# Design review: a nanobody against steroid delta-isomerase

Target, steroid delta-isomerase from Actinomycetes: MTVTREQVLAVVQSYCDLLTSGTAAQIADLYADDATVEDPLGADVLKGREAIQGFYATIEPLDRHGELKLVRATNNEAAFNFELTIKHANGGMVIAPIDVMTFDDNGKITSMRAFWTQDDIKQL

Starting nanobody, numbered sequentially along the chain: EVQLVESGGGLVQPGRSLTLSCAASGFTISDAVMGWYRQAPGKQRELVAAIFEDRTRYADSVKGRFTISRDNAKNSIYLQMNSLRPEDTALYYCAALLLLNLTYYWGQGTQVTVSS

Predicted structure:
Amino acid sequence: MTVTREQVLAVVQSYCDLLTSGTAAQIADLYADDATVEDPLGADVLKGREAIQGFYATIEPLDRHGELKLVRATNNEAAFNFELTIKHANGGMVIAPIDVMTFDDNGKITSMRAFWTQDDIKQL
Amino acid sequence: EVQLVESGGGLVQPGRSLTLSCAASGFTISDAVMGWYRQAPGKQRELVAAIFEDRTRYADSVKGRFTISRDNAKNSIYLQMNSLRPEDTALYYCAALLLLNLTYYWGQGTQVTVSS
Repeated sequence: MTVTREQVLAVVQSYCDLLTSGTAAQIADLYADDATVEDPLGADVLKGREAIQGFYATIEPLDRHGELKLVRATNNEAAFNFELTIKHANGGMVIAPIDVMTFDDNGKITSMRAFWTQDDIKQL
Repeated sequence: EVQLVESGGGLVQPGRSLTLSCAASGFTISDAVMGWYRQAPGKQRELVAAIFEDRTRYADSVKGRFTISRDNAKNSIYLQMNSLRPEDTALYYCAALLLLNLTYYWGQGTQVTVSS
């Protein structure tokens, strides 16, 4: 069994949808058990389900909305741009990273690298 | 400058309680997702609890035993740890995810050791 481009695109869309209303566990379920996350590039690399779920757990209490803007994919890799809008009592922000993901044959994410800096954040 | 200073760690017997405190300076804690993380020897750092506005999240391993709270007037957060187990032994870090820049800031950590 091999992952298809269509499956990769579906996982990317699911990732962005879960950034809006998903739990950290739902997001972590997209990842392979030994996957890695580097977000942003230069941060400590997170490895494994517990670390990755813990990372996404920090955004769970936020009022957030994720929107996929552009995706390019092969059978086992994708690069995509999305916007994450975060609102809070004193205003809000939009961050617009580019993420690069690799996938295993079951369509699980094996690595994620997020490209962004402060210049990619817009205050609302 | 952003600073986070933890206190309240120590050596305790299983089943006992501890309260950790974290005093923040250089930002207002209501502008951040505040949290407690822990790192046991040989393991990666894991989230214990997080708080933003009126919403909290807990690791499954601590639900029902640990409570995160905050005091905006003291610009501080707390972790009430009840029914401590040897598995809770770790270096506990206060962390802030500032929403202005989506940057994590970390304290130096306070050691909690649970042993009989």

All structures and binding effects described here are computed predictions, and nothing has been measured.

## 1. Arg55Val and Leu99Phe

Arg55Val in CDR2 with Leu99Phe in CDR3 underperforms the starting design in silico. Valine still touches target Pro61 but loses arginine's hydrogen bond to its backbone. Phenylalanine keeps the contacts with target Leu62 and His88 and adds Met93. The lost bond may outweigh that gain, though either mutation could be responsible. The starting design remains the parent.

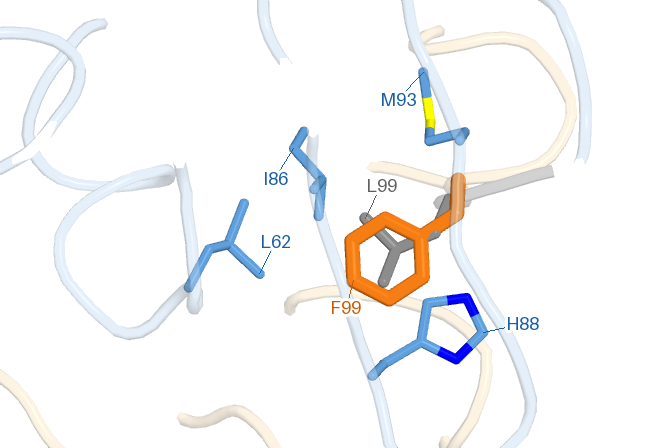
Leu99Phe beside target Leu62, Ile86, His88 and Met93, with the old side chain gray, the new one orange and target residues blue. Only one of the repeated predictions is pictured each time, with dashes for its possible hydrogen bonds; a bond that most other predictions lack is treated as absent in the text.

## 2. Thr103Ile

Thr103Ile in CDR3 is level with the parent by the score and is not kept. Isoleucine turns a glancing contact with target Gln118 into a fuller one, but extra hydrocarbon against a polar loop residue seems to offer little.

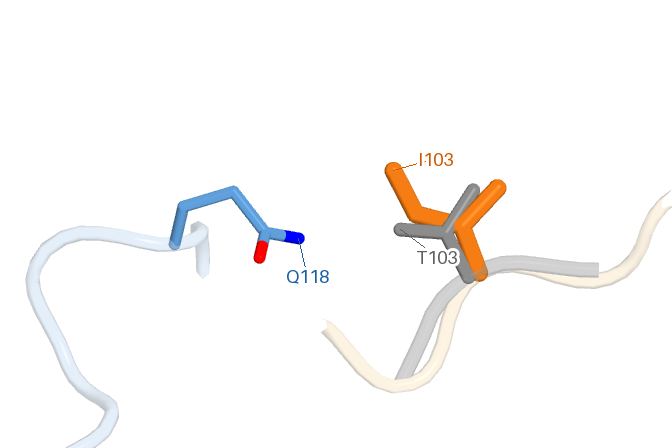
Thr103Ile beside target Gln118.

## 3. Tyr104Gly

Tyr104Gly in CDR3 is expected to make little difference, and the parent stays. Glycine gives up tyrosine's contacts with target Phe55 and Thr58, including a hydrogen bond to Thr58. Binder Glu46 also no longer lies close to target Glu50, so relief of charge repulsion may offset the loss.

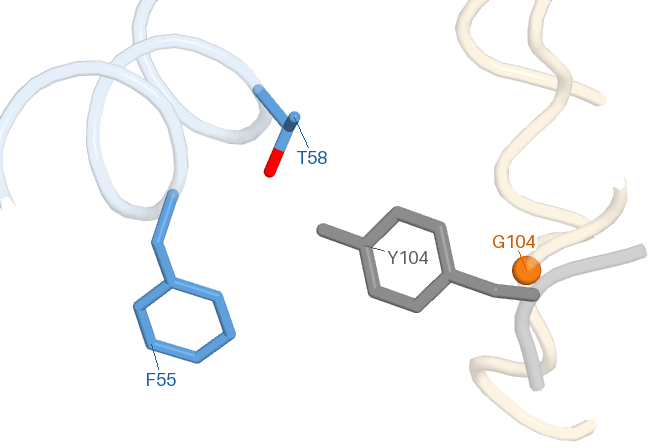
Tyr104Gly with target Phe55 and Thr58.

## 4. Phe52Asp

Phe52Asp in CDR2 is inferior by the score and is dropped. The ring lies against target Pro61, Leu62 and His88, whereas aspartate retains only His88, with a new hydrogen bond. The pose shifts, and binder Glu53 loses its bond to the backbone of target Ala89. A small charged group appears to be a poor substitute for broad nonpolar coverage.

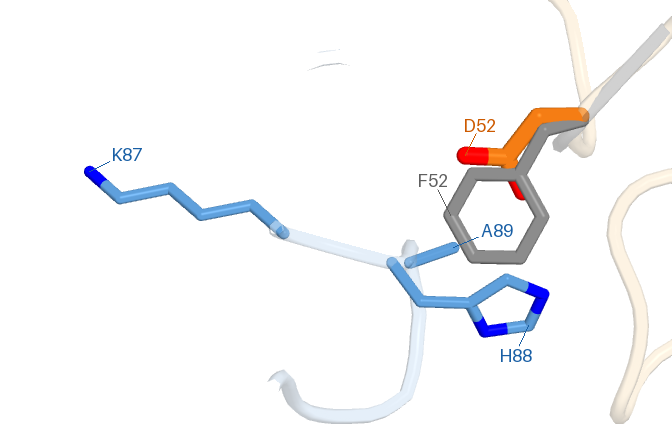
Phe52Asp near target Lys87, His88 and Ala89, with the old binder laid onto the new pose.

## 5. Leu102Val and Tyr104Ala

Together, Leu102Val and Tyr104Ala in CDR3 are expected to hurt, and neither is kept. Valine still meets target Met93, Trp116 and Ile121 but no longer reaches Ile95, while alanine loses target Phe55 and Thr58. Since glycine is tolerated at 104, the shorter side chain at 102 is the likelier cause, although it is not tested alone.

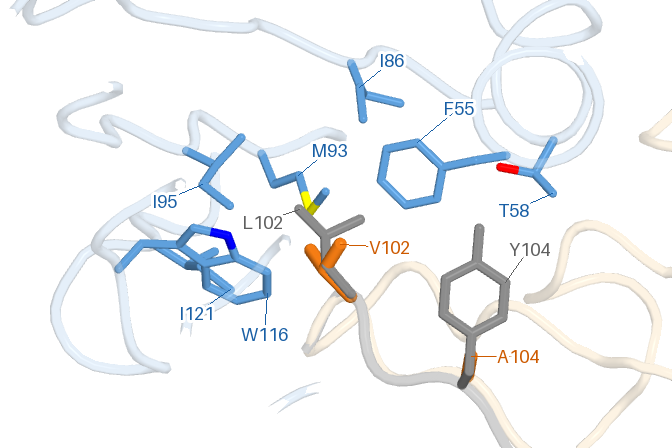
Leu102Val and Tyr104Ala among target Phe55, Thr58, Met93, Ile95, Trp116 and Ile121.

## 6. Leu100Glu and Tyr104Phe

The candidate with Leu100Glu and Tyr104Phe in CDR3 outperforms the parent in silico and replaces it. Residue 100 bonds to target Gln123 through its backbone, which glutamate preserves. Phenylalanine stays against target Phe55 and Thr58 without tyrosine's hydrogen bond. The hydroxyl seems dispensable, but these contacts neither explain the gain nor assign it to one mutation.

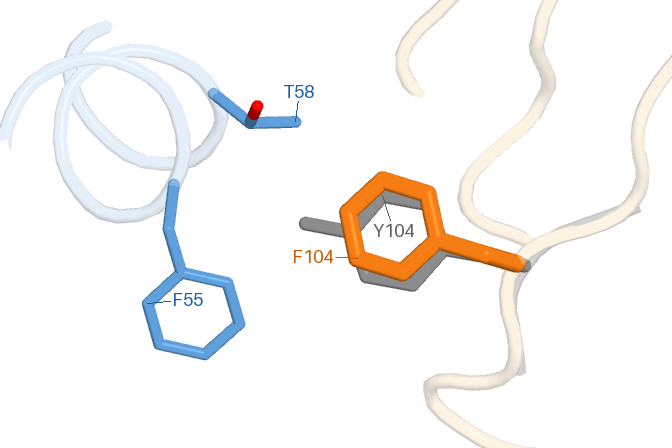
Tyr104Phe beside target Phe55 and Thr58.

## 7. Leu97Thr and Leu102Asp

Leu97Thr with Leu102Asp, both in CDR3, is far inferior by the score and is discarded. In the parent, Leu97 touches target Thr58, and Leu102 sits among target Ile86, Met93, Ile95, Trp116 and Ile121. The candidate cannot be placed reliably on the target. The cost of burying a carboxylate in that hydrophobic pocket is a plausible cause, though Leu97Thr may contribute.

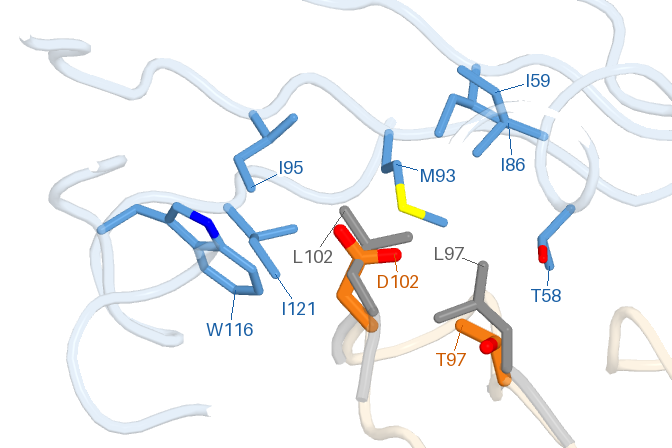
Leu102Asp and Leu97Thr laid onto the parent's pose, near target Thr58, Ile86, Met93, Ile95 and Trp116.

## 8. Val33Leu

Val33Leu in CDR1 underperforms in silico, so valine stays. Leucine keeps the contacts with target Thr58 and Leu62 and adds Pro61. The contacts alone do not explain the decline, though the longer side chain may fit less comfortably.

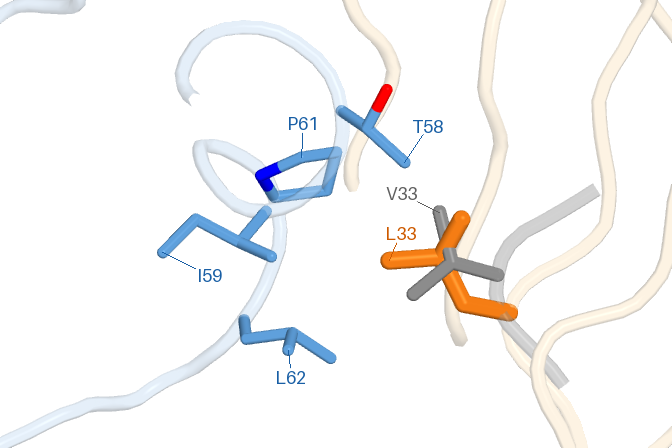
Val33Leu with target Thr58, Ile59, Pro61 and Leu62.

## 9. Leu98Arg and Leu102Trp

Leu98Arg and Leu102Trp in CDR3 are together expected to help, and both enter the parent. Neither residue at 98 touches the target consistently. Tryptophan at 102 retains target Ile86, Met93, Ile95 and Trp116, gives up Ile121, and reaches Ile59, Leu62 and Leu84. The large indole probably fills the pocket better, but its effect is not separated from that of Arg98.

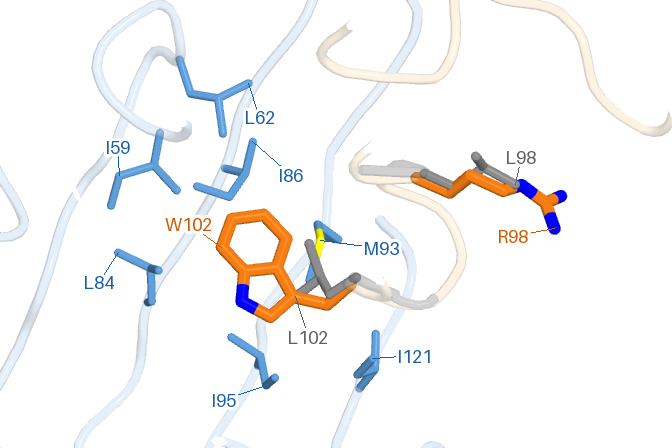
Leu102Trp and Leu98Arg, shown with target Ile59, Leu62, Leu84, Ile86, Met93 and Ile95.

## 10. Leu99Phe and Trp102Glu

Combining Leu99Phe with Trp102Glu underperforms by a wide margin in silico, and the parent stands. No dependable binding pose emerges. The parent's Leu99 covers target Leu62, Ile86 and His88, next to the pocket holding Trp102. As in candidate 7, an acid at 102 is the main suspect, although Leu99Phe also appears in the unfavorable candidate 1.

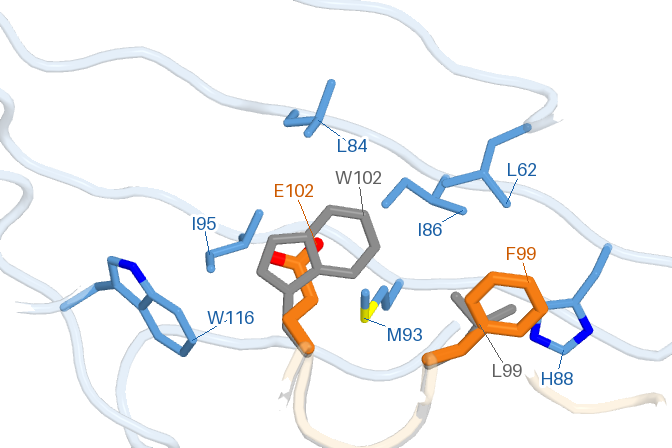
Trp102Glu and Leu99Phe with target Leu62, Leu84, Ile86, His88, Met93, Ile95 and Trp116.

## 11. Phe104Ser

Phe104Ser is expected to hurt and is not adopted. Serine loses target Phe55 and only grazes Thr58, and the binder's framework Tyr37 loses its hydrogen bond to that threonine. Because Tyr104Gly is neutral in the starting design, the value of a ring here seems to depend on the surrounding sequence.

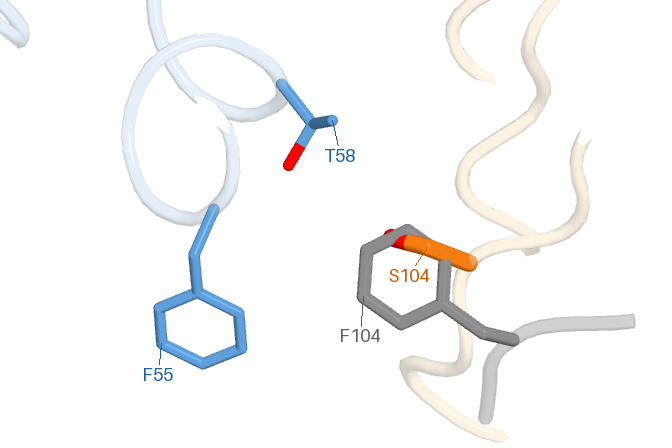
Phe104Ser beside target Phe55 and Thr58.

## 12. Phe52Ile and Glu100Asp

Phe52Ile with Glu100Asp roughly matches the parent in silico and is not carried forward. Isoleucine keeps target Leu62 and trades His88 for Pro61, while aspartate preserves the backbone bond to target Gln123. Elsewhere, binder Arg57 gains contact with target Ala57, and binder Thr103 bonds to target Gln118. The gains and losses may balance.

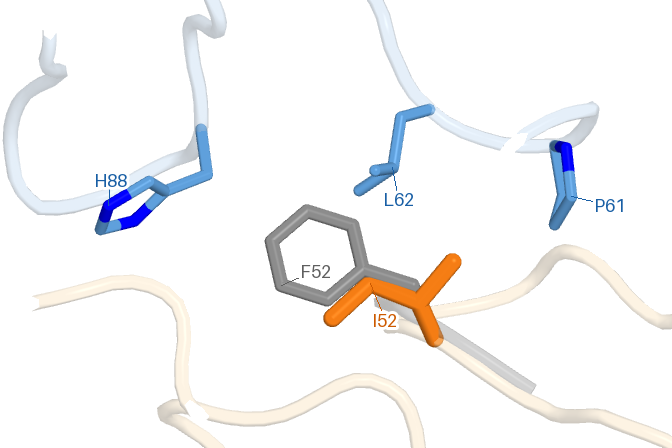
Phe52Ile with target Pro61, Leu62 and His88.

## 13. Glu53Pro and Arg55Ala

The CDR2 pair Glu53Pro and Arg55Ala is inferior by the score and is set aside. Proline loses the hydrogen bond to the backbone of target Ala89. Alanine loses the one to the backbone of target Pro61, though it still touches that residue. A new bond from binder Asp31 to target Asn90 apparently does not compensate.

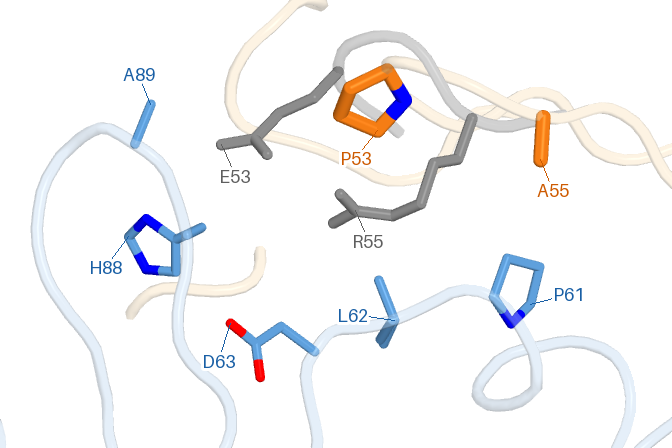
Arg55Ala and Glu53Pro near target Pro61, Leu62, Asp63, His88 and Ala89.

## 14. Ala50Tyr and Arg57His

With Ala50Tyr and Arg57His in CDR2, the candidate underperforms in silico and is dropped. Where alanine only brushes target Pro61, tyrosine meets Ala57 and Pro61 and bonds to Glu60. Histidine, however, loses arginine's salt bridge to target Glu60. Binder Tyr37, Leu47 and Phe52 also lose interactions with target Thr58, Ala57 and His88, respectively, suggesting that the added bulk disturbs its neighbors.

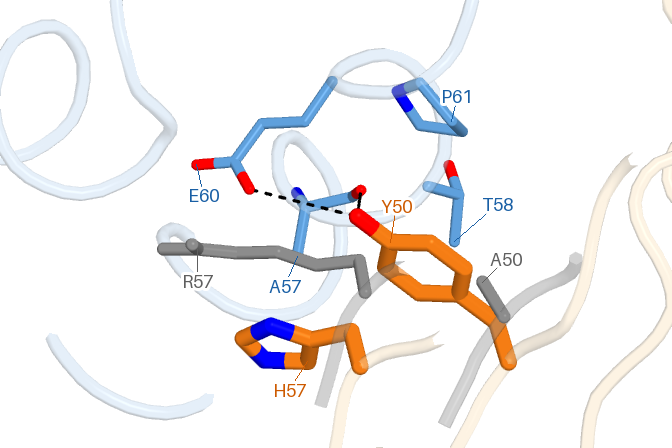
Ala50Tyr and Arg57His with target Ala57, Thr58, Glu60 and Pro61.

## 15. Val33Asn and Leu97Asn

Val33Asn and Leu97Asn together are expected to hurt badly, and neither is retained. Asn33 bonds to the backbone of target Thr58 and still touches Leu62, but Asn97 loses its contact with Thr58. Binder Trp102 also loses target Leu84, and binder Phe104 loses target Phe55. The amides may cost more to strip of water than the new bond repays.

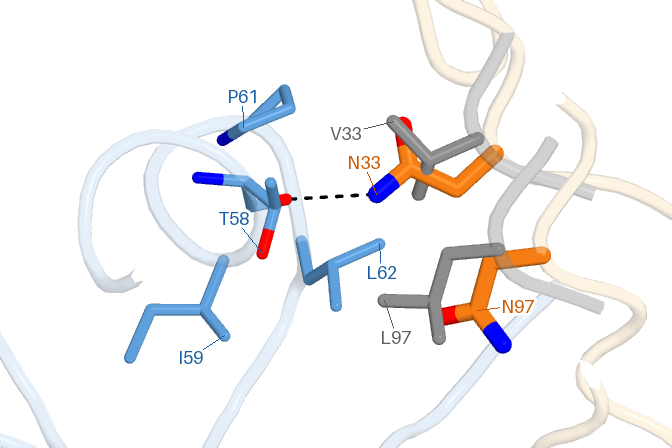
Val33Asn and Leu97Asn near target Thr58, Ile59, Pro61 and Leu62.

## 16. Arg57Ser

Arg57Ser is superior by the score, and this candidate becomes the parent. Serine gives up the salt bridge to target Glu60 but still touches it, adds contacts with target Ala57 and Pro61, and bonds to the Ala57 backbone. Binder Thr103 also gains a bond to target Gln118. A close fit against the helix may be worth more than a charge pair on a long, flexible side chain.

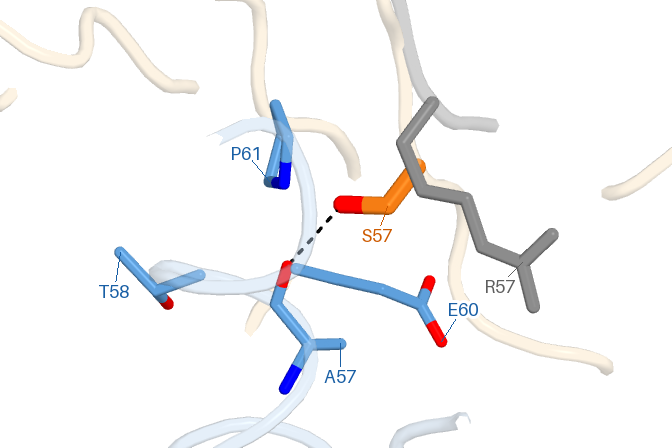
Arg57Ser beside target Ala57, Thr58, Glu60 and Pro61.

## 17. Ser57Phe

Ser57Phe greatly underperforms in silico, so serine stays. The ring touches target Ala57 and Glu60 but loses Pro61 and cannot form the backbone hydrogen bond. This supports the inference that the site suits a small polar residue.

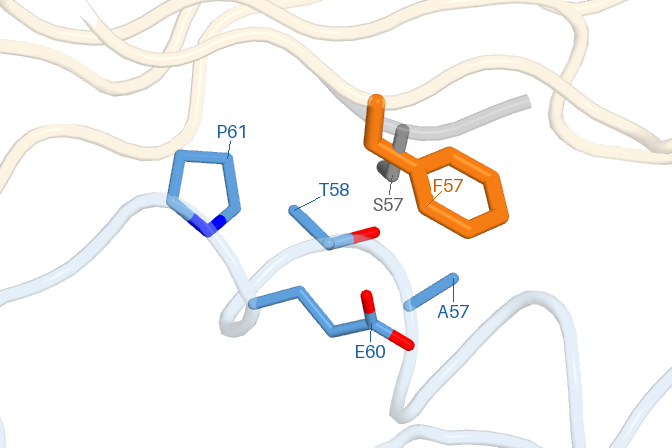
Ser57Phe beside target Ala57, Thr58, Glu60 and Pro61.

## 18. Phe52Leu

Phe52Leu is far inferior by the score and is not kept. Leucine holds target Pro61 and Leu62 but loses His88, which may favor an aromatic partner. Yet isoleucine also loses His88 in candidate 12 without a net penalty, so that contact cannot be the whole explanation. Side-chain shape or the differences at binder positions 57 and 100 may matter.

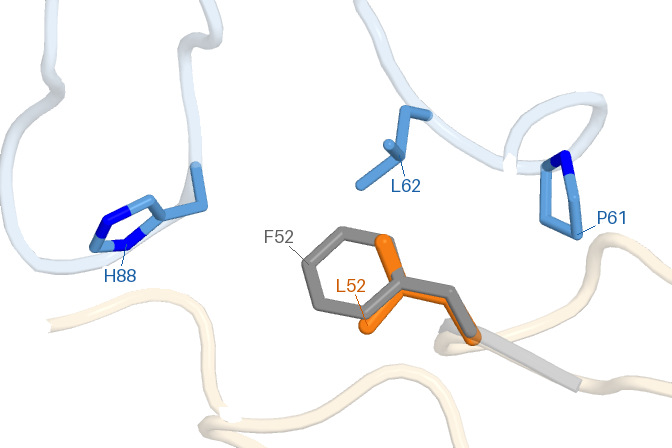
Phe52Leu with target Pro61, Leu62 and His88.

## The resulting design and what the target wants

Candidate 16 is the best overall, carrying Arg57Ser, Leu98Arg, Leu100Glu, Leu102Trp and Tyr104Phe. It is far superior to the starting design by the score, and its interface is predicted with confidence.

Final sequence: EVQLVESGGGLVQPGRSLTLSCAASGFTISDAVMGWYRQAPGKQRELVAAIFEDRTSYADSVKGRFTISRDNAKNSIYLQMNSLRPEDTALYYCAALRLENWTFYWGQGTQVTVSS

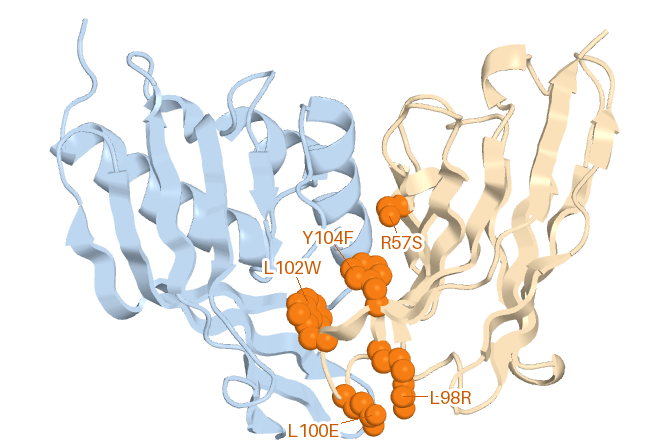
The whole final complex, with the target pale blue, the binder pale orange and side chains that differ from the start as orange spheres.

The predictions favor a large hydrophobic residue at binder position 102, with tryptophan filling the pocket lined by target Ile59, Leu62, Leu84, Ile86, Met93, Ile95 and Trp116. Beside it, they favor keeping binder Phe52 and Leu99 over target Leu62 and His88, and a compact Val33 against target Thr58 and Leu62. In the improved background, phenylalanine is preferred to serine at 104.

The favored polar contacts often involve backbone atoms. Binder Ser57 and Arg55 bond to the main chain of target Ala57 and Pro61, respectively, while binder residues 100 and 101 use their own backbones to reach target Gln123 and Gln118.

The predictions argue against aspartate or leucine at binder position 52, leucine at 33 and phenylalanine at 57. On the evidence of paired mutations only, they also disfavor acids at 102, amides at 33 and 97, and removing Arg55. Added contacts alone do not reliably improve predicted binding, and the size and polarity of each side chain seem to matter more.